# Reshaping an antibody interface against a KilA-N domain protein

The starting design was an antibody Fv set against the loops and neighboring helices of a KilA-N domain-containing protein from Enterobacteriaceae. Every structure and outcome described here was computed, not measured.

Target: MNIQHKHSGHIITIVDHSFKANESGMWNLTEIWKVLGLTRSKAPSEWRTKDAKRLTDTQKMRVEKVGIESTTYADKQATLKYAGWVSPEFEDMVYAAFESILEMPEVAT

Starting design: VH: EVQLVQSGAEVKKPGESLKISCKGSGYDITDYDLGWVRQMPGKGLEWMGDIDAFLNFITYSEKFKVQVTISADKSISTAYLQWSSLKASDTAMYYCARRIREYDDPSDDDAEYWGQGTLVTVSS VL: DIVMTQTPLSLSVTPGQPASISCRSSQSLVSKSGNTYLHWYLQKPGQSPQLLIYKVSNRASGVPDRFSGSGSGTDFTLKISRVEAEDVGVYYCSQFVSKPPTFGQGTKVEIK

Folding the sequences together gives this model.
Amino acid sequence: MNIQHKHSGHIITIVDHSFKANESGMWNLTEIWKVLGLTRSKAPSEWRTKDAKRLTDTQKMRVEKVGIESTTYADKQATLKYAGWVSPEFEDMVYAAFESILEMPEVAT
Amino acid sequence: EVQLVQSGAEVKKPGESLKISCKGSGYDITDYDLGWVRQMPGKGLEWMGDIDAFLNFITYSEKFKVQVTISADKSISTAYLQWSSLKASDTAMYYCARRIREYDDPSDDDAEYWGQGTLVTVSS
Amino acid sequence: DIVMTQTPLSLSVTPGQPASISCRSSQSLVSKSGNTYLHWYLQKPGQSPQLLIYKVSNRASGVPDRFSGSGSGTDFTLKISRVEAEDVGVYYCSQFVSKPPTFGQGTKVEIK
Repeated sequence: MNIQHKHSGHIITIVDHSFKANESGMWNLTEIWKVLGLTRSKAPSEWRTKDAKRLTDTQKMRVEKVGIESTTYADKQATLKYAGWVSPEFEDMVYAAFESILEMPEVAT
Repeated sequence: EVQLVQSGAEVKKPGESLKISCKGSGYDITDYDLGWVRQMPGKGLEWMGDIDAFLNFITYSEKFKVQVTISADKSISTAYLQWSSLKASDTAMYYCARRIREYDDPSDDDAEYWGQGTLVTVSS
Repeated sequence: DIVMTQTPLSLSVTPGQPASISCRSSQSLVSKSGNTYLHWYLQKPGQSPQLLIYKVSNRASGVPDRFSGSGSGTDFTLKISRVEAEDVGVYYCSQFVSKPPTFGQGTKVEIK
């Protein structure tokens, strides 16, 4: 099976911090939350809406648990949905970060 | 008030099946992990596994992975521990617990609660 | 599995006197995020276990301040500054840094 993930290794920049997608084309939301200093109530593990459940069920988002700690990975769609759950302002920032990739074709390939 | 109420004591024979329950009230069971703990007569505590009922993500201790099934029914706020074939060595007290969320710097609302226990006796 | 070793396994204390229980783990309980997931539980006679201390030194809700926890890495201590009759029971340390979570053997505390 020769599946290439669309965003594998792609970098988005949010508030001067760079975040690289893994080999599955997913960003580490737990890392984004921690690096950007978002509050505890906005941690990915607190996101328990119908959208969060659906995105997990459809493999657009994945939770990895090691001991008691968890890490949430998300593709572009799930990353934007998480950002919208955090706040409209944060959603705008993340959307702009993804738009920057698309406006530079050699980066977005 | 948060409460965990377990099903009553069971007396069973080897080879029989069993499903015991833990009903949570006063909170949404999808908000906290729920764990199962075994205490054999006169012995200490052993962690069996837990369930994240929001994700339906179940983690087993390797010792118990093939011996029991952990599940939940969110519509009635109830978690289950189940054996397909009991052994005499399964005689023990079984507790359920709503785990504190210590990873996220818990508040008073995130306190840990334990059920009263279910005594399971397996003998011929 | 991470082995948790408690000492002593039994402790007889005069009311009003301090008590100290030691817990040692077979490997570090510090996660990669820097948290130390060492907890203390009390099981009073005939009761379910109750959480006393989480993450080394944080008292659970409703736990009196005569209980304190300390330690780092692999060596941890629970102290009761003045033991009362209601403090009798079995104390367990526990780790949640790796799977499976594990408990110590327990320390039975009695009033002398």

Numbering runs sequentially along each chain. H: and L: mark the antibody's heavy and light chains, and unprefixed residues belong to the target.

H:Asp33 and H:Asp52 formed salt bridges with Lys65, while H:Phe54, H:Leu55 and H:Phe57 covered that lysine and the surface nearby. CDR-H3 stretched from Arg40 and Glu46 to Ile68 and Glu69, a pair that the light chain also held.

## Candidate 1

H:arginine 101 to tryptophan was paired with L:serine 33 to histidine. The arginine had formed a salt bridge with Glu46, close to Arg40 and Arg48, and the serine had hydrogen-bonded to Glu69. Predicted binding was much weaker than for the starting parent. No reliable pose emerged, perhaps because bulky rings had replaced two polar contacts.

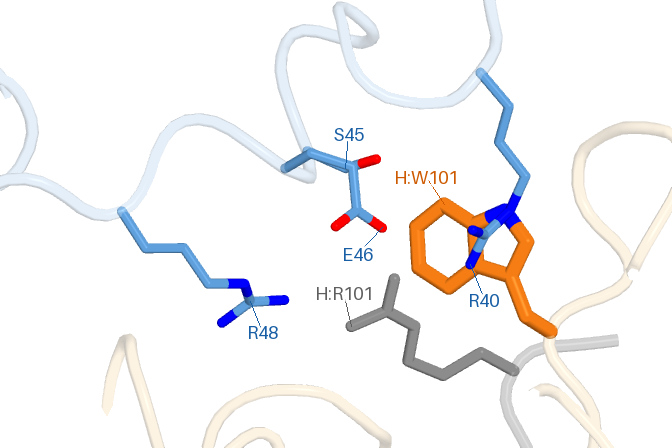
H:arginine 101 to tryptophan near Arg40, Glu46 and Arg48, with the old side chain gray, the new one orange and target residues blue. In every panel, a dashed line is a polar contact in that particular model; the text counts only contacts that most of the models share.

## Candidate 2

L:serine 31 to lysine replaced another hydrogen-bond partner of Glu69. The calculation strongly disfavored it and could not place the antibody with confidence. Although lysine complements glutamate in charge, it was probably too long for this site.

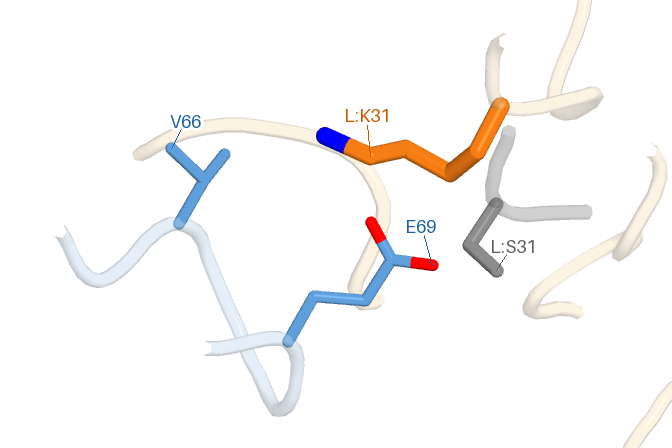
L:serine 31 to lysine beside Val66 and Glu69.

## Candidate 3

H:threonine 30 to tyrosine came with H:glutamate 102 to methionine. The threonine had grazed Arg48, and the glutamate had rested against Ile68. The pair scored below the parent. With the pose uncertain, the contacts offered no explanation.

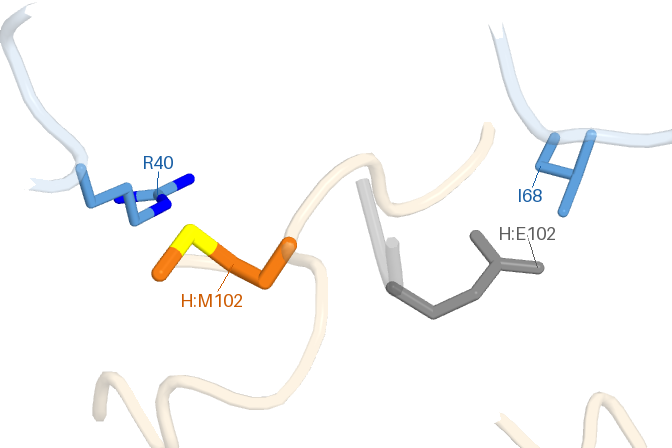
H:glutamate 102 to methionine, overlaid on the parent's pose near Arg40 and Ile68.

## Candidate 4

H:aspartate 33 to glycine changed one of the two acids paired with Lys65. It was predicted to destabilize the complex severely, and no convincing pose remained. The missing salt bridge was the likely cause, though glycine may also have loosened the loop.

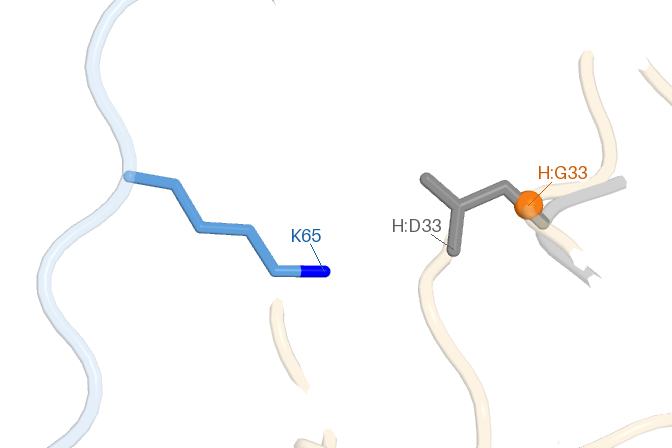
H:aspartate 33 to glycine, overlaid on the parent's pose beside Lys65.

## Candidate 5

H:leucine 55 to isoleucine and L:serine 33 to asparagine altered contacts with Val63 and Glu69, respectively. Together they scored far below the parent, without a dependable pose. Both mutations were chemically modest, suggesting that at least one site was sensitive to shape.

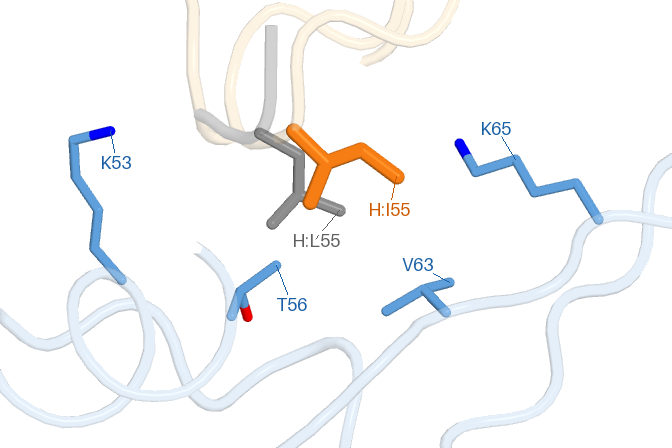
H:leucine 55 to isoleucine among Lys53, Thr56, Val63 and Lys65.

## Candidate 6

H:aspartate 104 to arginine accompanied L:phenylalanine 96 to glutamine. The aspartate had engaged Arg40 and Ser45 while lying near Glu46, and the phenylalanine had shared a backbone hydrogen bond with Ile68. Predicted binding was stronger, and this candidate became the parent.

H:Arg104 now formed a salt bridge with Glu46, whereas L:Gln96 only brushed Ile68. H:Glu102 gained hydrogen bonds to Ser70 and H:Tyr103 met Trp33, although H:Asp110 lost its salt bridge to Arg40. Turning repulsion at Glu46 into attraction plausibly helped, but neither mutation was tested alone.

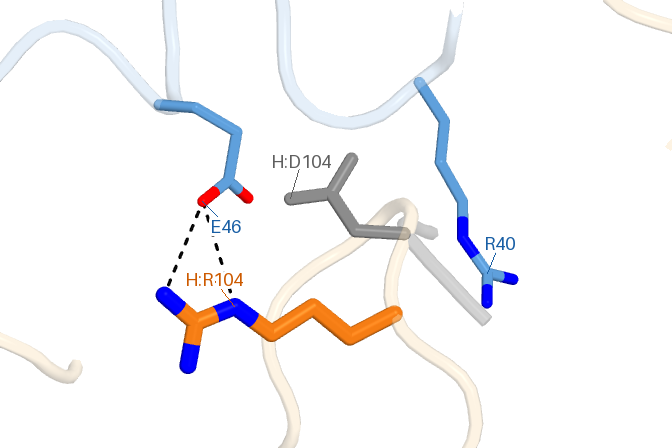
H:aspartate 104 to arginine near Arg40 and Glu46, with the earlier antibody overlaid on the new pose.

## Candidate 7

H:isoleucine 100 to arginine changed a residue with no consistent target contact. The candidate scored about level with the parent and was not kept. The arginine scarcely reached Ile68, so its charge apparently had little to act on.

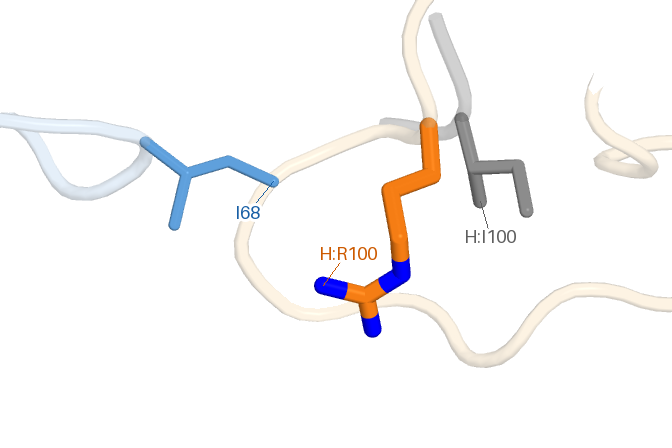
H:isoleucine 100 to arginine near Ile68.

## Candidate 8

H:phenylalanine 57 to leucine was combined with H:glutamate 102 to aspartate. The ring had lain against Lys65, while the glutamate had touched Ser45 and Glu69 and hydrogen-bonded to Ser70. The combination was predicted to diminish binding.

Leucine still contacted Lys65, but the shorter acid left Ser70 for a salt bridge with Arg40. H:Tyr103 gained Ile68 while losing Trp33 and its backbone hydrogen bond to Arg40. This rearrangement may have cost more than the new salt bridge returned, though the lost ring could also have mattered.

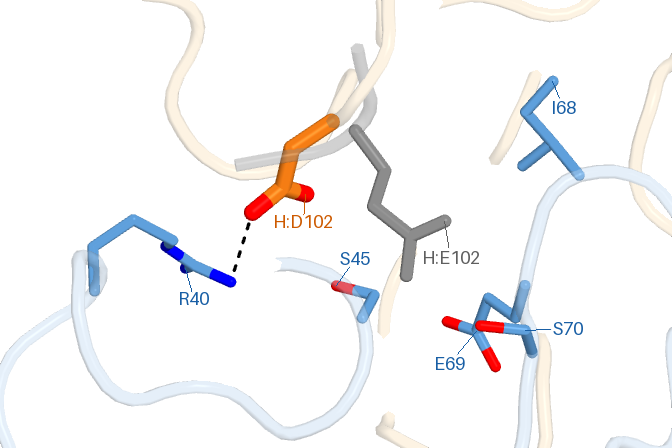
H:glutamate 102 to aspartate among Arg40, Ser45, Glu69 and Ser70.

## Candidate 9

H:glutamate 102 to proline replaced the same Ser70 partner, while L:proline 101 to tryptophan changed a residue lacking steady contact. The calculation favored the pair, and both were carried forward.

H:Pro102 sat against Ile68 and Glu69, and L:Trp101 covered Gly67 and Ile68. Nonpolar packing around this loop seemingly outweighed the lost Ser70 bonds, along with H:Tyr103's contacts to Arg40 and L:Lys99's to Gly67. Each mutation's share remained unresolved.

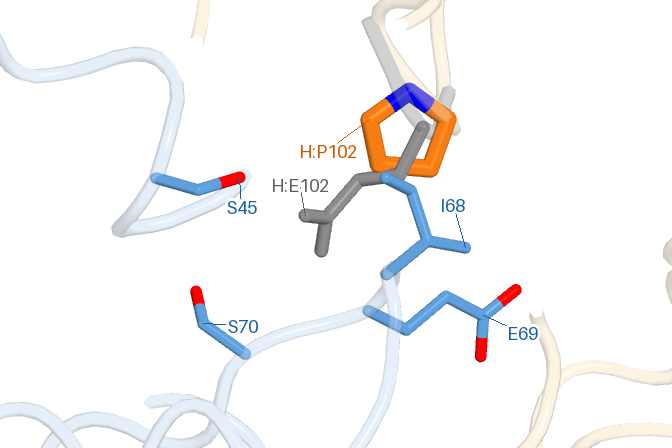
H:glutamate 102 to proline beside Ile68, Glu69 and Ser70.

## Candidate 10

H:aspartate 52 to leucine was tried with L:serine 98 to glycine. The aspartate by now bridged both Arg48 and Lys65, whereas the serine only skimmed Val66 and Gly67. Predicted binding was far weaker, and the pose was unresolved. Removing an acid shared by two positive side chains seemed the likelier cause.

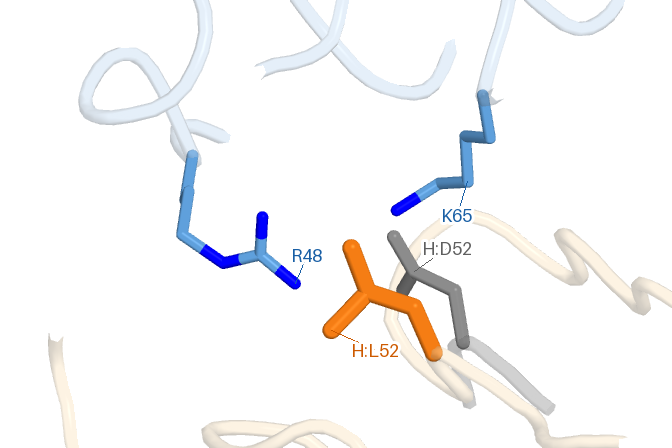
H:aspartate 52 to leucine, overlaid on the parent's pose near Arg48 and Lys65.

## Candidate 11

H:arginine 101 to lysine came with L:serine 33 to glutamate. The arginine had engaged Glu46 and the backbone of Ser45, and the serine had bonded to Glu69. The calculation disfavored this candidate.

Lysine kept the Glu46 salt bridge but not the backbone bond, and the new glutamate paired with Lys34. H:Pro102 and H:Tyr103 both lost their packing against Glu69. Placing another acid near Glu69 may have disturbed it, though either mutation could have contributed.

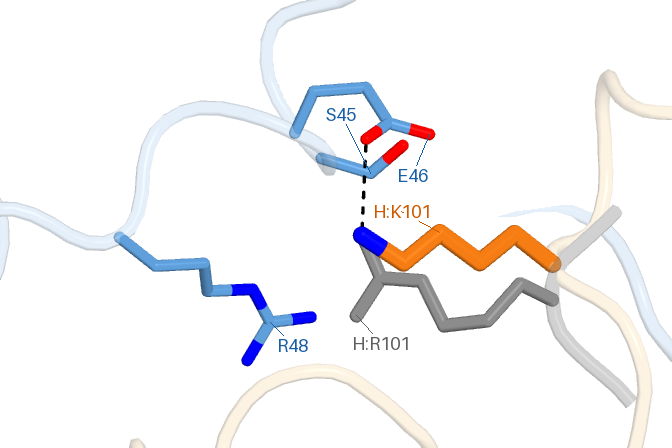
H:arginine 101 to lysine near Ser45, Glu46 and Arg48.

## Candidate 12

H:aspartate 52 to tyrosine and L:lysine 32 to glutamate changed, respectively, the partner of Arg48 and Lys65 and a residue whose backbone bonded to Lys34. They were predicted to destabilize the complex greatly. No trustworthy pose was found, plausibly because a large neutral ring could not replace the acid's salt bridges.

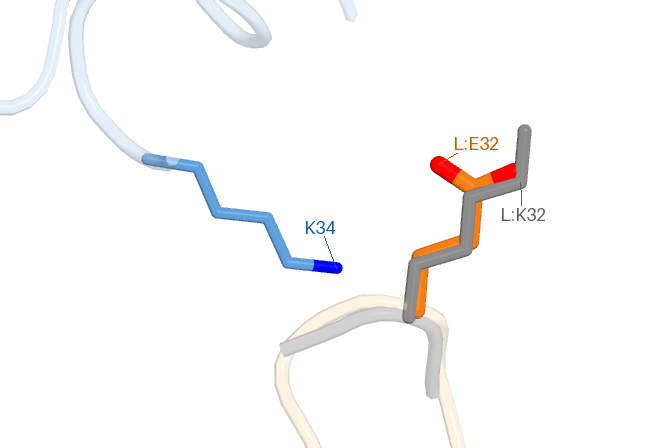
L:lysine 32 to glutamate, overlaid on the parent's pose beside Lys34.

## Candidate 13

H:arginine 101 to glutamine altered only the partner of Ser45 and Glu46. It scored below the parent. Glutamine made little contact with Glu46, although H:Tyr103 regained its backbone bond to Arg40. Arginine's reach and charge appeared to be worth any repulsion from nearby Arg48.

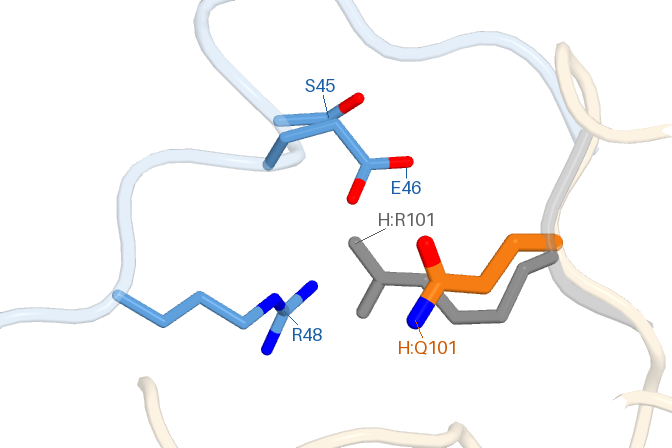
H:arginine 101 to glutamine near Ser45, Glu46 and Arg48.

## Candidate 14

H:aspartate 52 to lysine reversed the charge facing Arg48 and Lys65. It was predicted to diminish binding sharply. The antibody adopted a different pose, with the lysine against Glu89 and Met93 and paired with Glu103. Repulsion probably made the original site unfavorable.

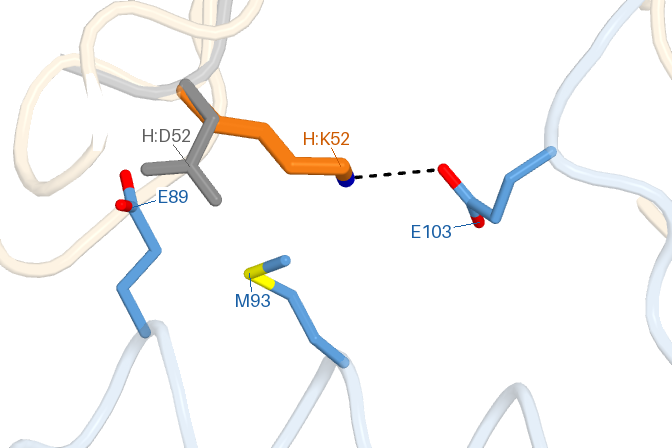
H:aspartate 52 to lysine near Glu89, Met93 and Glu103, with the parent overlaid on the new pose.

## Candidate 15

H:proline 102 to aspartate replaced the ring lying against Ile68 and Glu69. The candidate scored far below the parent. Aspartate merely grazed Ser45, and H:Tyr103 lost its packing with Trp33, Ala43 and Glu69. As in candidate 8, a short acid here seemed to unsettle the neighboring tyrosine.

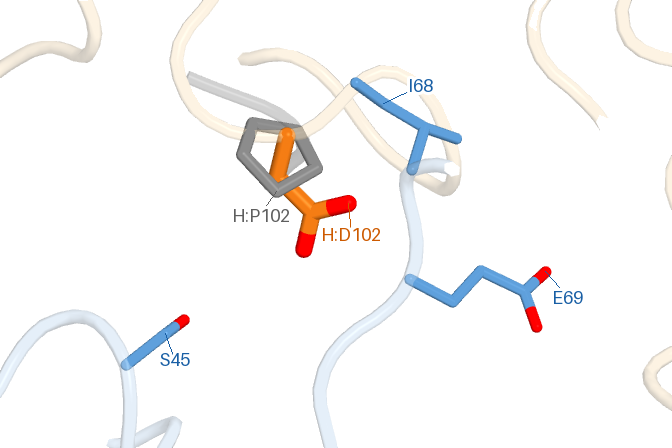
H:proline 102 to aspartate among Ser45, Ile68 and Glu69.

## Candidate 16

H:aspartate 52 to leucine, now alone, again changed the partner of Arg48 and Lys65. It was strongly disfavored by the calculation and gave no settled pose. This mutation was therefore enough to account for candidate 10's outcome, presumably through the lost salt bridges.

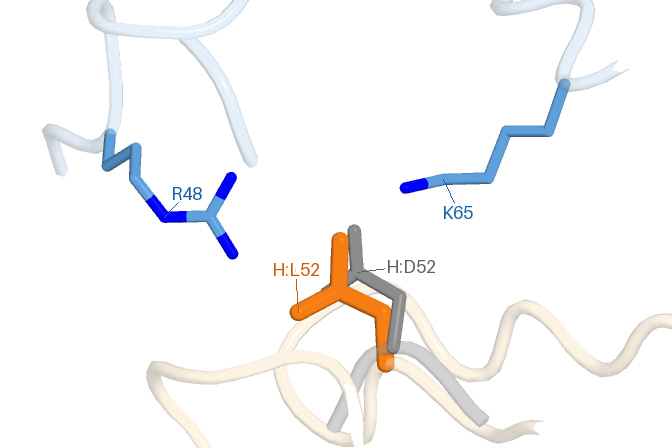
H:aspartate 52 to leucine beside Arg48 and Lys65, overlaid on the parent's pose.

## Candidate 17

H:arginine 99 to glutamate reversed the charge of a residue in marginal contact with Ile68. It was predicted to boost binding and was kept. Glutamate touched Ile68 just as lightly, while H:Tyr103 regained packing against Arg40 and H:Asp105 lost a salt bridge to it. These contacts did not clearly explain the gain.

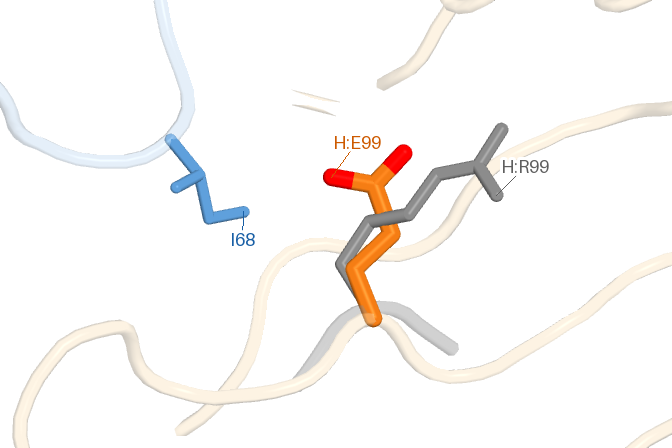
H:arginine 99 to glutamate near Ile68.

## The resulting design

Candidate 17 was the best overall, scoring far above the start with a confidently predicted interface. Its new residues were H:Glu99, H:Pro102, H:Arg104, L:Gln96 and L:Trp101.

Final design: VH: EVQLVQSGAEVKKPGESLKISCKGSGYDITDYDLGWVRQMPGKGLEWMGDIDAFLNFITYSEKFKVQVTISADKSISTAYLQWSSLKASDTAMYYCAREIRPYRDPSDDDAEYWGQGTLVTVSS VL: DIVMTQTPLSLSVTPGQPASISCRSSQSLVSKSGNTYLHWYLQKPGQSPQLLIYKVSNRASGVPDRFSGSGSGTDFTLKISRVEAEDVGVYYCSQQVSKPWTFGQGTKVEIK

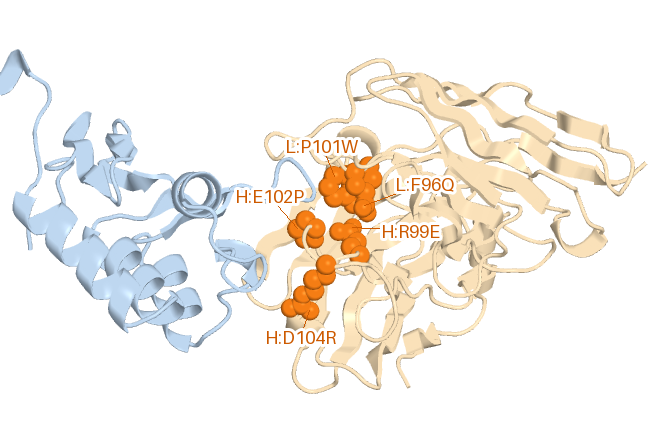
The final complex, with the target pale blue, the antibody pale orange and the mutated side chains as orange spheres.

## What this target wants from a binder

The predictions favored acids at H:33 and H:52 to meet Lys65, with H:52 also serving Arg48 and nonpolar H:Phe54, H:Leu55 and H:Phe57 packed alongside. Facing Glu46, they favored arginine at H:101 and, on evidence from a paired mutation, at H:104.

The loop from Gly67 to Glu69 was best accommodated by packing from H:Pro102, L:Trp101 and L:Tyr37, with H:Tyr103 extending to Trp33 and Arg40. Neutral hydrogen-bond donors surrounded Glu69: L:Ser31, L:Ser33, L:Asn35 and L:Tyr37. Glutamate was preferred to arginine at H:99 despite little direct contact.

The calculations argued against removing either acid at Lys65, putting aspartate at H:102 or placing lysine at L:31. Larger residues at L:33 also appeared only in disfavored candidates, though always beside a second mutation.